Nanobody variants against a Streptosporangiaceae BppU N-terminal domain-containing protein

The target is a BppU N-terminal domain-containing protein from Streptosporangiaceae.

Target sequence: MAGIYRLKIDQGSTVKRALRWLRNGVPVDLTGAKARMEIRTSAGGTLLHRLDTINGGLVLGGTDGTIQILIPAAASTAWGTLQGVYDLEVIFPDETVTRLIQGTVAISAEVTTGE

Starting nanobody, numbered sequentially along the chain: EVQLLESGGGLVQAGDSLRLSCAASGRTISRYDMGWFRQAPGKEREFVAAILTINGDTYYADSVKGRFTISRDNAKNTVYLQMNSLKPEDTAIYYCAASSDIIIDTRPRARYFDYWGQGTQVTVSS

Co-folded model of the target and the binder:
Amino acid sequence: MAGIYRLKIDQGSTVKRALRWLRNGVPVDLTGAKARMEIRTSAGGTLLHRLDTINGGLVLGGTDGTIQILIPAAASTAWGTLQGVYDLEVIFPDETVTRLIQGTVAISAEVTTGE
Amino acid sequence: EVQLLESGGGLVQAGDSLRLSCAASGRTISRYDMGWFRQAPGKEREFVAAILTINGDTYYADSVKGRFTISRDNAKNTVYLQMNSLKPEDTAIYYCAASSDIIIDTRPRARYFDYWGQGTQVTVSS
């Protein structure tokens, strides 16, 4: 069953979030796996943004069981303010798909702006 | 980086209760997995309790389950360990710990925690 994790982003900030997937204290081996994370307006709604292991928004840590979520500051600026939902799926080499986490995502405006 | 400071330890009698506090500074704890560990003289540090960001799940060592409760107050940036029905074998230095990684597990291990407090002594006399 997918864990619930609410992702809040301040616009213009670099996001680095690391997940560490353990089973009974032992890292899950992610060697050869892929991952994808879609942000949508609602379940089944319009796709707003996608992160995956191909575009570099998700980086897997092999035998360490880690998954990094990476959103550059320029990307969150370009995305603007939004409210959405997401899930994050891991696809193993045997094609097993596991929905690891899901939740809401919100990007709120910066109060202080640059020049 | 987050800094952690434990308080609330002391000398109590068997059957008593104590509440430990772990005040965090430098960063908000709302995005960290938090845990309590303990170390008795001559023994390895052992897991006591954890509160995770995923679902708000809590985990306890079997030896404390039903007696200890971990909780989090994000507004005060503080984690608590309520310890009831204390026993002499609960005597140890208790450490608060934080992980910058978001742990997805039923029982986190000490090596996955990056930040540690200096500890607070709990002594339970018979």

All structures and effects on binding are a prediction model's presumably reasonable guesses, not measurements.

The first design makes the change I102L in the binder's CDR3, and predicted affinity increases. Like isoleucine, leucine rests against target Y5 and L19, and its backbone hydrogen-bonds to that of target A18 and R20. Elsewhere, binder I54 gains contact with target I101 and binder I103 with target L22, while binder N55 stops packing against target I4. Moving the side-chain branch away from the backbone may let the loops settle more favorably. I102L is carried forward.

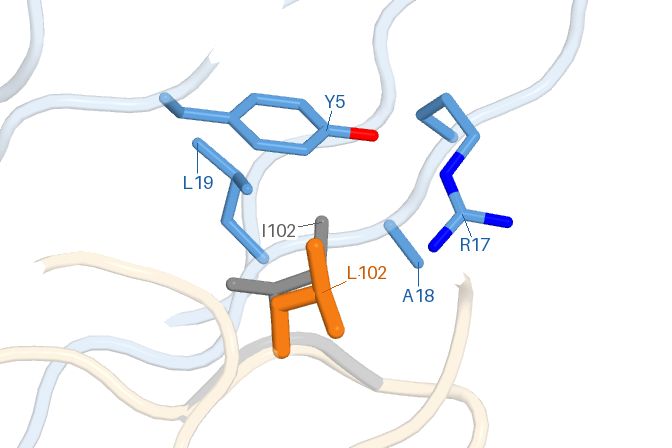
Binder change I102L, with the old side chain in gray, the new one in orange and target Y5, R17, A18 and L19 in blue. These views use one predicted model apiece and draw its polar contacts as dashes; the description keeps to bonds found in a majority of the models.

With L102F at the same position, the nanobody is far less likely to bind, by the model. Leucine sits against target Y5 and L19, whereas the phenylalanine variant cannot be placed reliably on the target. Since both aliphatic residues fit, the rigid ring is probably too bulky for a site so close to the paired backbones. L102 stays.

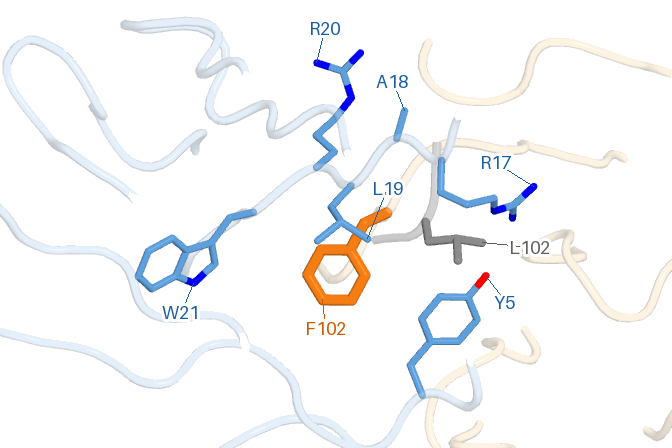
L102F overlaid on the earlier design's pose, beside target Y5 and R17 through W21.

T106I, further along CDR3, is predicted to diminish binding. Threonine lies against target L22 and hydrogen-bonds to the backbone of target G25, while isoleucine only grazes G25. Loss of the hydroxyl is the likely cause, and a new contact between binder L102 and target R17 does not make up for it. The change is dropped.

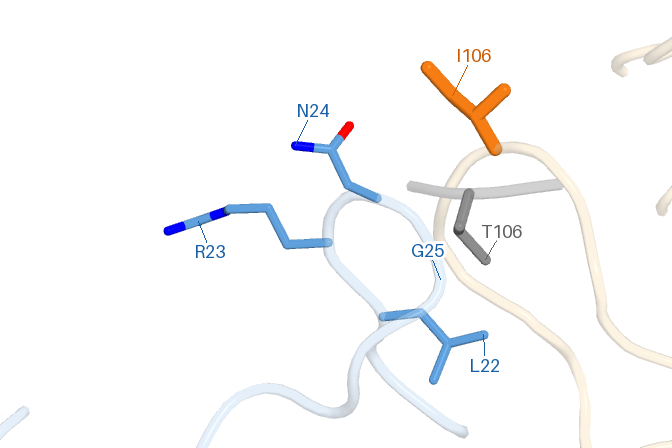
T106I beside target L22, R23, N24 and G25.

The CDR3 change R111W makes the modelled interaction much weaker. Arginine has no consistent contact with the target, and the tryptophan variant has no dependable binding position, so the contacts do not explain the result. An effect on the shape of CDR3 is one possibility. R111 is retained.

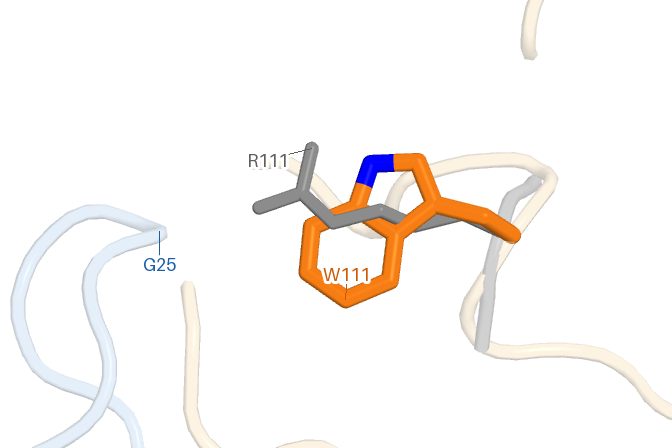
R111W superimposed on the earlier design's pose, near target G25.

When CDR3 carries I104W, predicted affinity decreases sharply. Isoleucine nestles among target L19, W21 and L100 while its backbone pairs with target R20 and L22. With tryptophan, the model finds no convincing arrangement of the complex. The hydrophobic site probably lacks room for an indole ring, and the change is discarded.

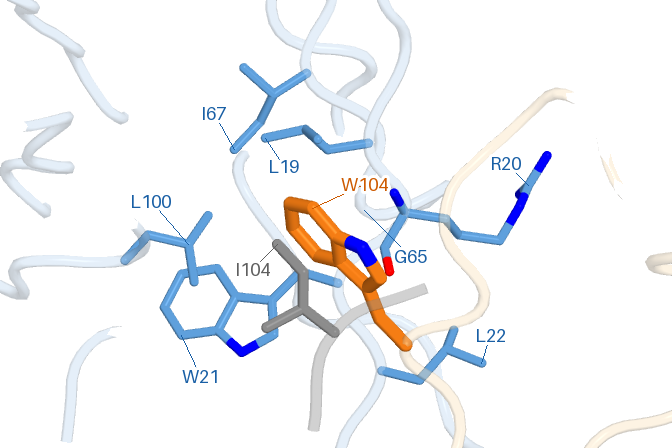
I104W overlaid on the earlier design's pose, among target residues including L19, W21, I67 and L100.

Binder S100L, also in CDR3, leaves the nanobody less likely to bind, by the model. Serine and leucine alike make only marginal contact with target A18, so the larger hydrophobic side chain gains no packing. The contacts give no clear reason for the decline, and serine stays.

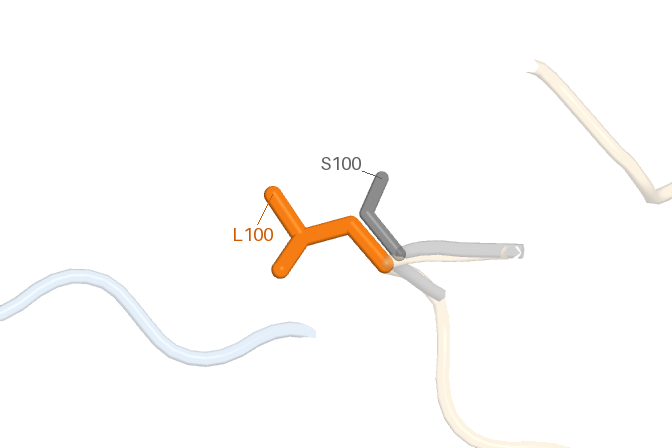
Binder S100L, with no target residue near enough to be drawn.

The next design combines T53F in CDR2 with Y112W in CDR3, and the modelled interaction gets far weaker. Beforehand, binder T53 touches target Y5, and binder Y112 lies against target R20 and L22. Afterwards, the nanobody's placement is uncertain. Both changes enlarge a side chain already at the interface, so crowding is plausible, but the effect cannot be assigned to either alone. Neither is kept.

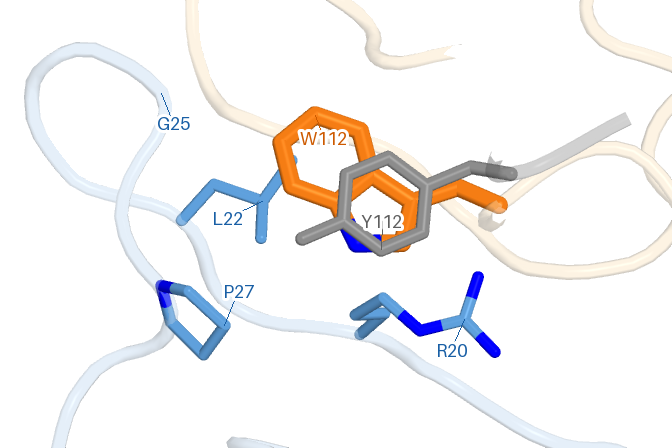
Y112W beside target R20, L22, G25 and P27.

I104E is predicted to diminish binding greatly. The packing of isoleucine against target L19, W21 and L100 gives way to a complex that the model cannot define with confidence. Burying a carboxylate among nonpolar side chains costs it its surrounding water without supplying a partner charge, which likely accounts for the result. Isoleucine remains.

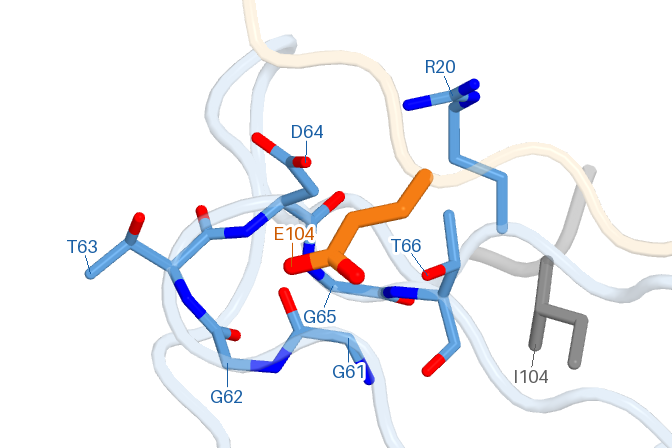
I104E superimposed on the earlier design's pose, with target R20 and G61 through T66.

With I104V, predicted affinity is about unchanged. Valine keeps the backbone hydrogen bonds to target R20 and L22 and still meets target W21 and L100, although both it and binder L102 lose their packing against target L19. The site thus seems to tolerate a slightly smaller aliphatic residue. The best design so far still carries only I102L.

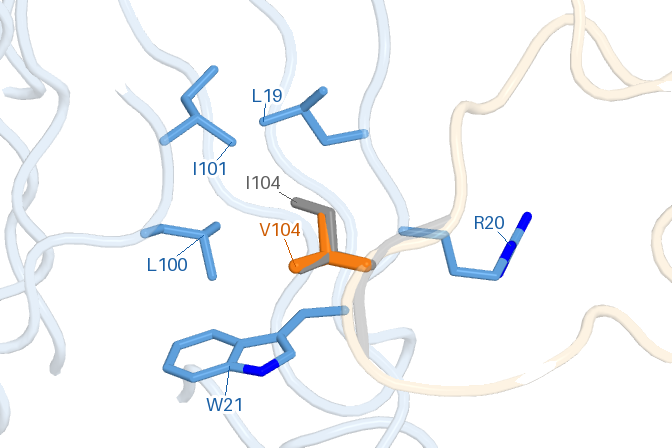
I104V among target L19, R20, W21, L100 and I101.

The binder change D101Y in CDR3 is predicted to boost binding. Aspartate forms a salt bridge with target R20. Tyrosine gives this up, but spreads across target A18, L19, R20 and T66 and hydrogen-bonds to target Q68. A broad ring covering these strand residues is apparently worth more than the charge pair, for which water can compete. D101Y joins I102L in the best design so far.

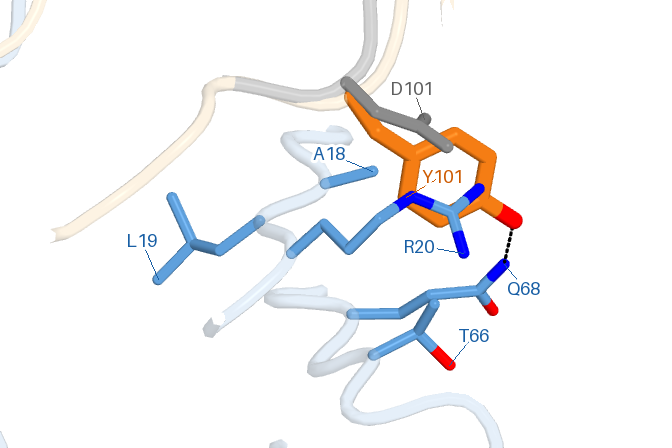
D101Y beside target A18, L19, R20, T66 and Q68.

On this background, I104L leaves the modelled interaction about as strong as before. Leucine preserves the backbone pairing and the contacts with target L19, W21 and L100, and also reaches target I101. Together with the valine result, this suggests that modest size and aliphatic character matter more here than exact branching. The design keeps I104.

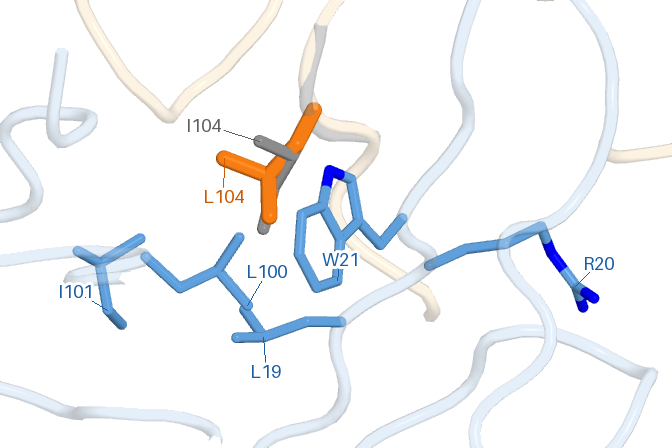
I104L among target L19, R20, W21, L100 and I101.

With N55W in CDR2, predicted affinity decreases steeply. Asparagine touches target G3 and hydrogen-bonds to the backbone of target I4 through both its main chain and its side chain. Tryptophan keeps the main-chain bond and the G3 contact and adds packing against target A2, while binder R109 gains contact with target G25. The side-chain hydrogen bond is lost, which probably contributes, though it may not explain so large a decline. The change is not kept.

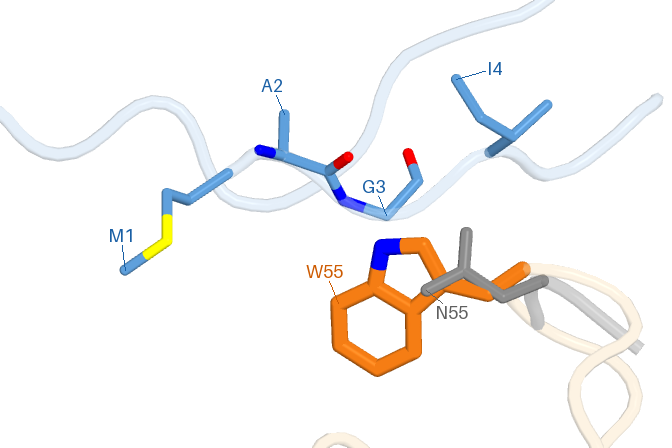
N55W beside target M1, A2, G3 and I4.

D105E and T106S, made together in CDR3, render the nanobody more likely to bind, by the model. Binder D105 only brushes target W21 and L22, whereas the longer glutamate lies along target W21 and R23, hydrogen-bonding to the former and forming a salt bridge with the latter. In the best design so far, binder T106 simply rests against target L22. Serine keeps that contact, pairs its backbone with L22 and hydrogen-bonds through its side chain to the backbones of target L22 and G25. Longer reach at 105 and a less hindered hydroxyl at 106 may both help, but neither is tested alone. Both changes are carried forward.

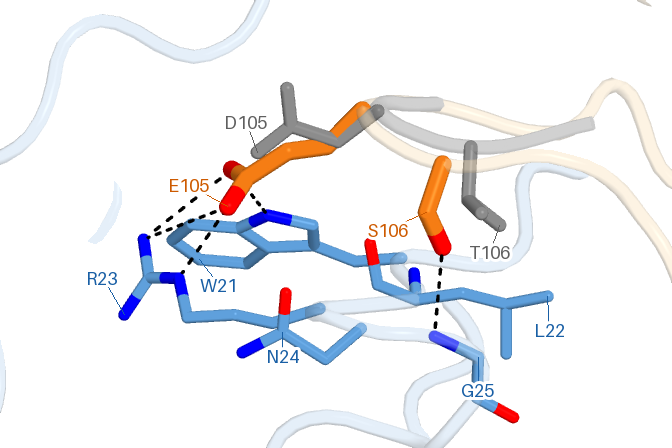
D105E and T106S beside target W21, L22, R23, N24 and G25.

S106Y makes the modelled interaction weaker. Tyrosine loses the hydrogen bonds that serine makes to target L22 and G25 and keeps only a glancing contact with L22. Neighboring binder E105 also loses its hydrogen bond to target W21 and its packing against target W21 and R23. As with T106I, the result suggests that this position needs a hydroxyl close to the backbone, which a phenol ring holds too far out. S106 stays.

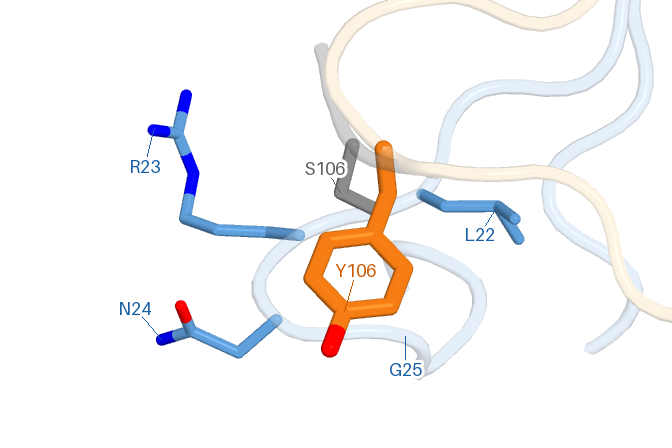
S106Y beside target L22, R23, N24 and G25.

N55I in CDR2 is predicted to diminish binding. Isoleucine scarcely reaches target I4, and loses asparagine's hydrogen bonds to that residue along with the contact to target G3. Both replacements at this position remove the amide, which supports a role for it, although the contacts do not explain why tryptophan costs more. N55 is retained.

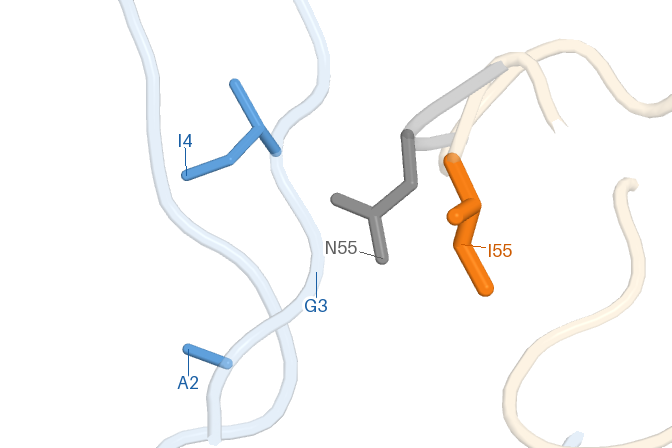
N55I beside target A2, G3 and I4.

The best design overall carries D101Y, I102L, D105E and T106S. By the model, it is far more likely to bind than the starting nanobody, and its interface is predicted with confidence.

Final sequence: EVQLLESGGGLVQAGDSLRLSCAASGRTISRYDMGWFRQAPGKEREFVAAILTINGDTYYADSVKGRFTISRDNAKNTVYLQMNSLKPEDTAIYYCAASSYLIIESRPRARYFDYWGQGTQVTVSS

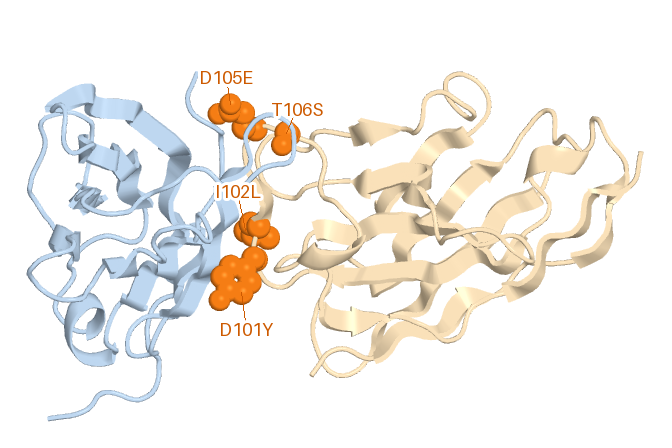
The whole final complex, with the target in pale blue, the binder in pale orange and the side chains that differ from the start as orange spheres.

Against this target, the predictions favor a CDR3 that runs along the target strand from A18 to L22, pairing backbones through binder positions 102, 104 and 106. They favor tyrosine at binder 101 to cover the strand surface, leucine at 102 against target Y5 and L19, and isoleucine, leucine or valine at 104 beside target W21 and L100. Toward the target loop from R23 to G25, the preference turns polar, with glutamate at binder 105 and serine at 106 favored as a pair. CDR2 holds the target's N-terminal segment, where binder T53 and I54 meet target Y5 and asparagine at binder 55 bonds to the backbone of target I4. Binder I103 and Y112 add packing against target R20 and L22.

In the binder, the predictions disfavor bulky aromatic residues at 102, 104 and 106, a negative charge at 104, and hydrophobic replacements for the hydrogen-bonding side chains at 55 and 106. They also disfavor S100L, R111W and the combination of T53F with Y112W. Apart from the ring at 101, the favored changes are small adjustments of length or branching that preserve the backbone pairing.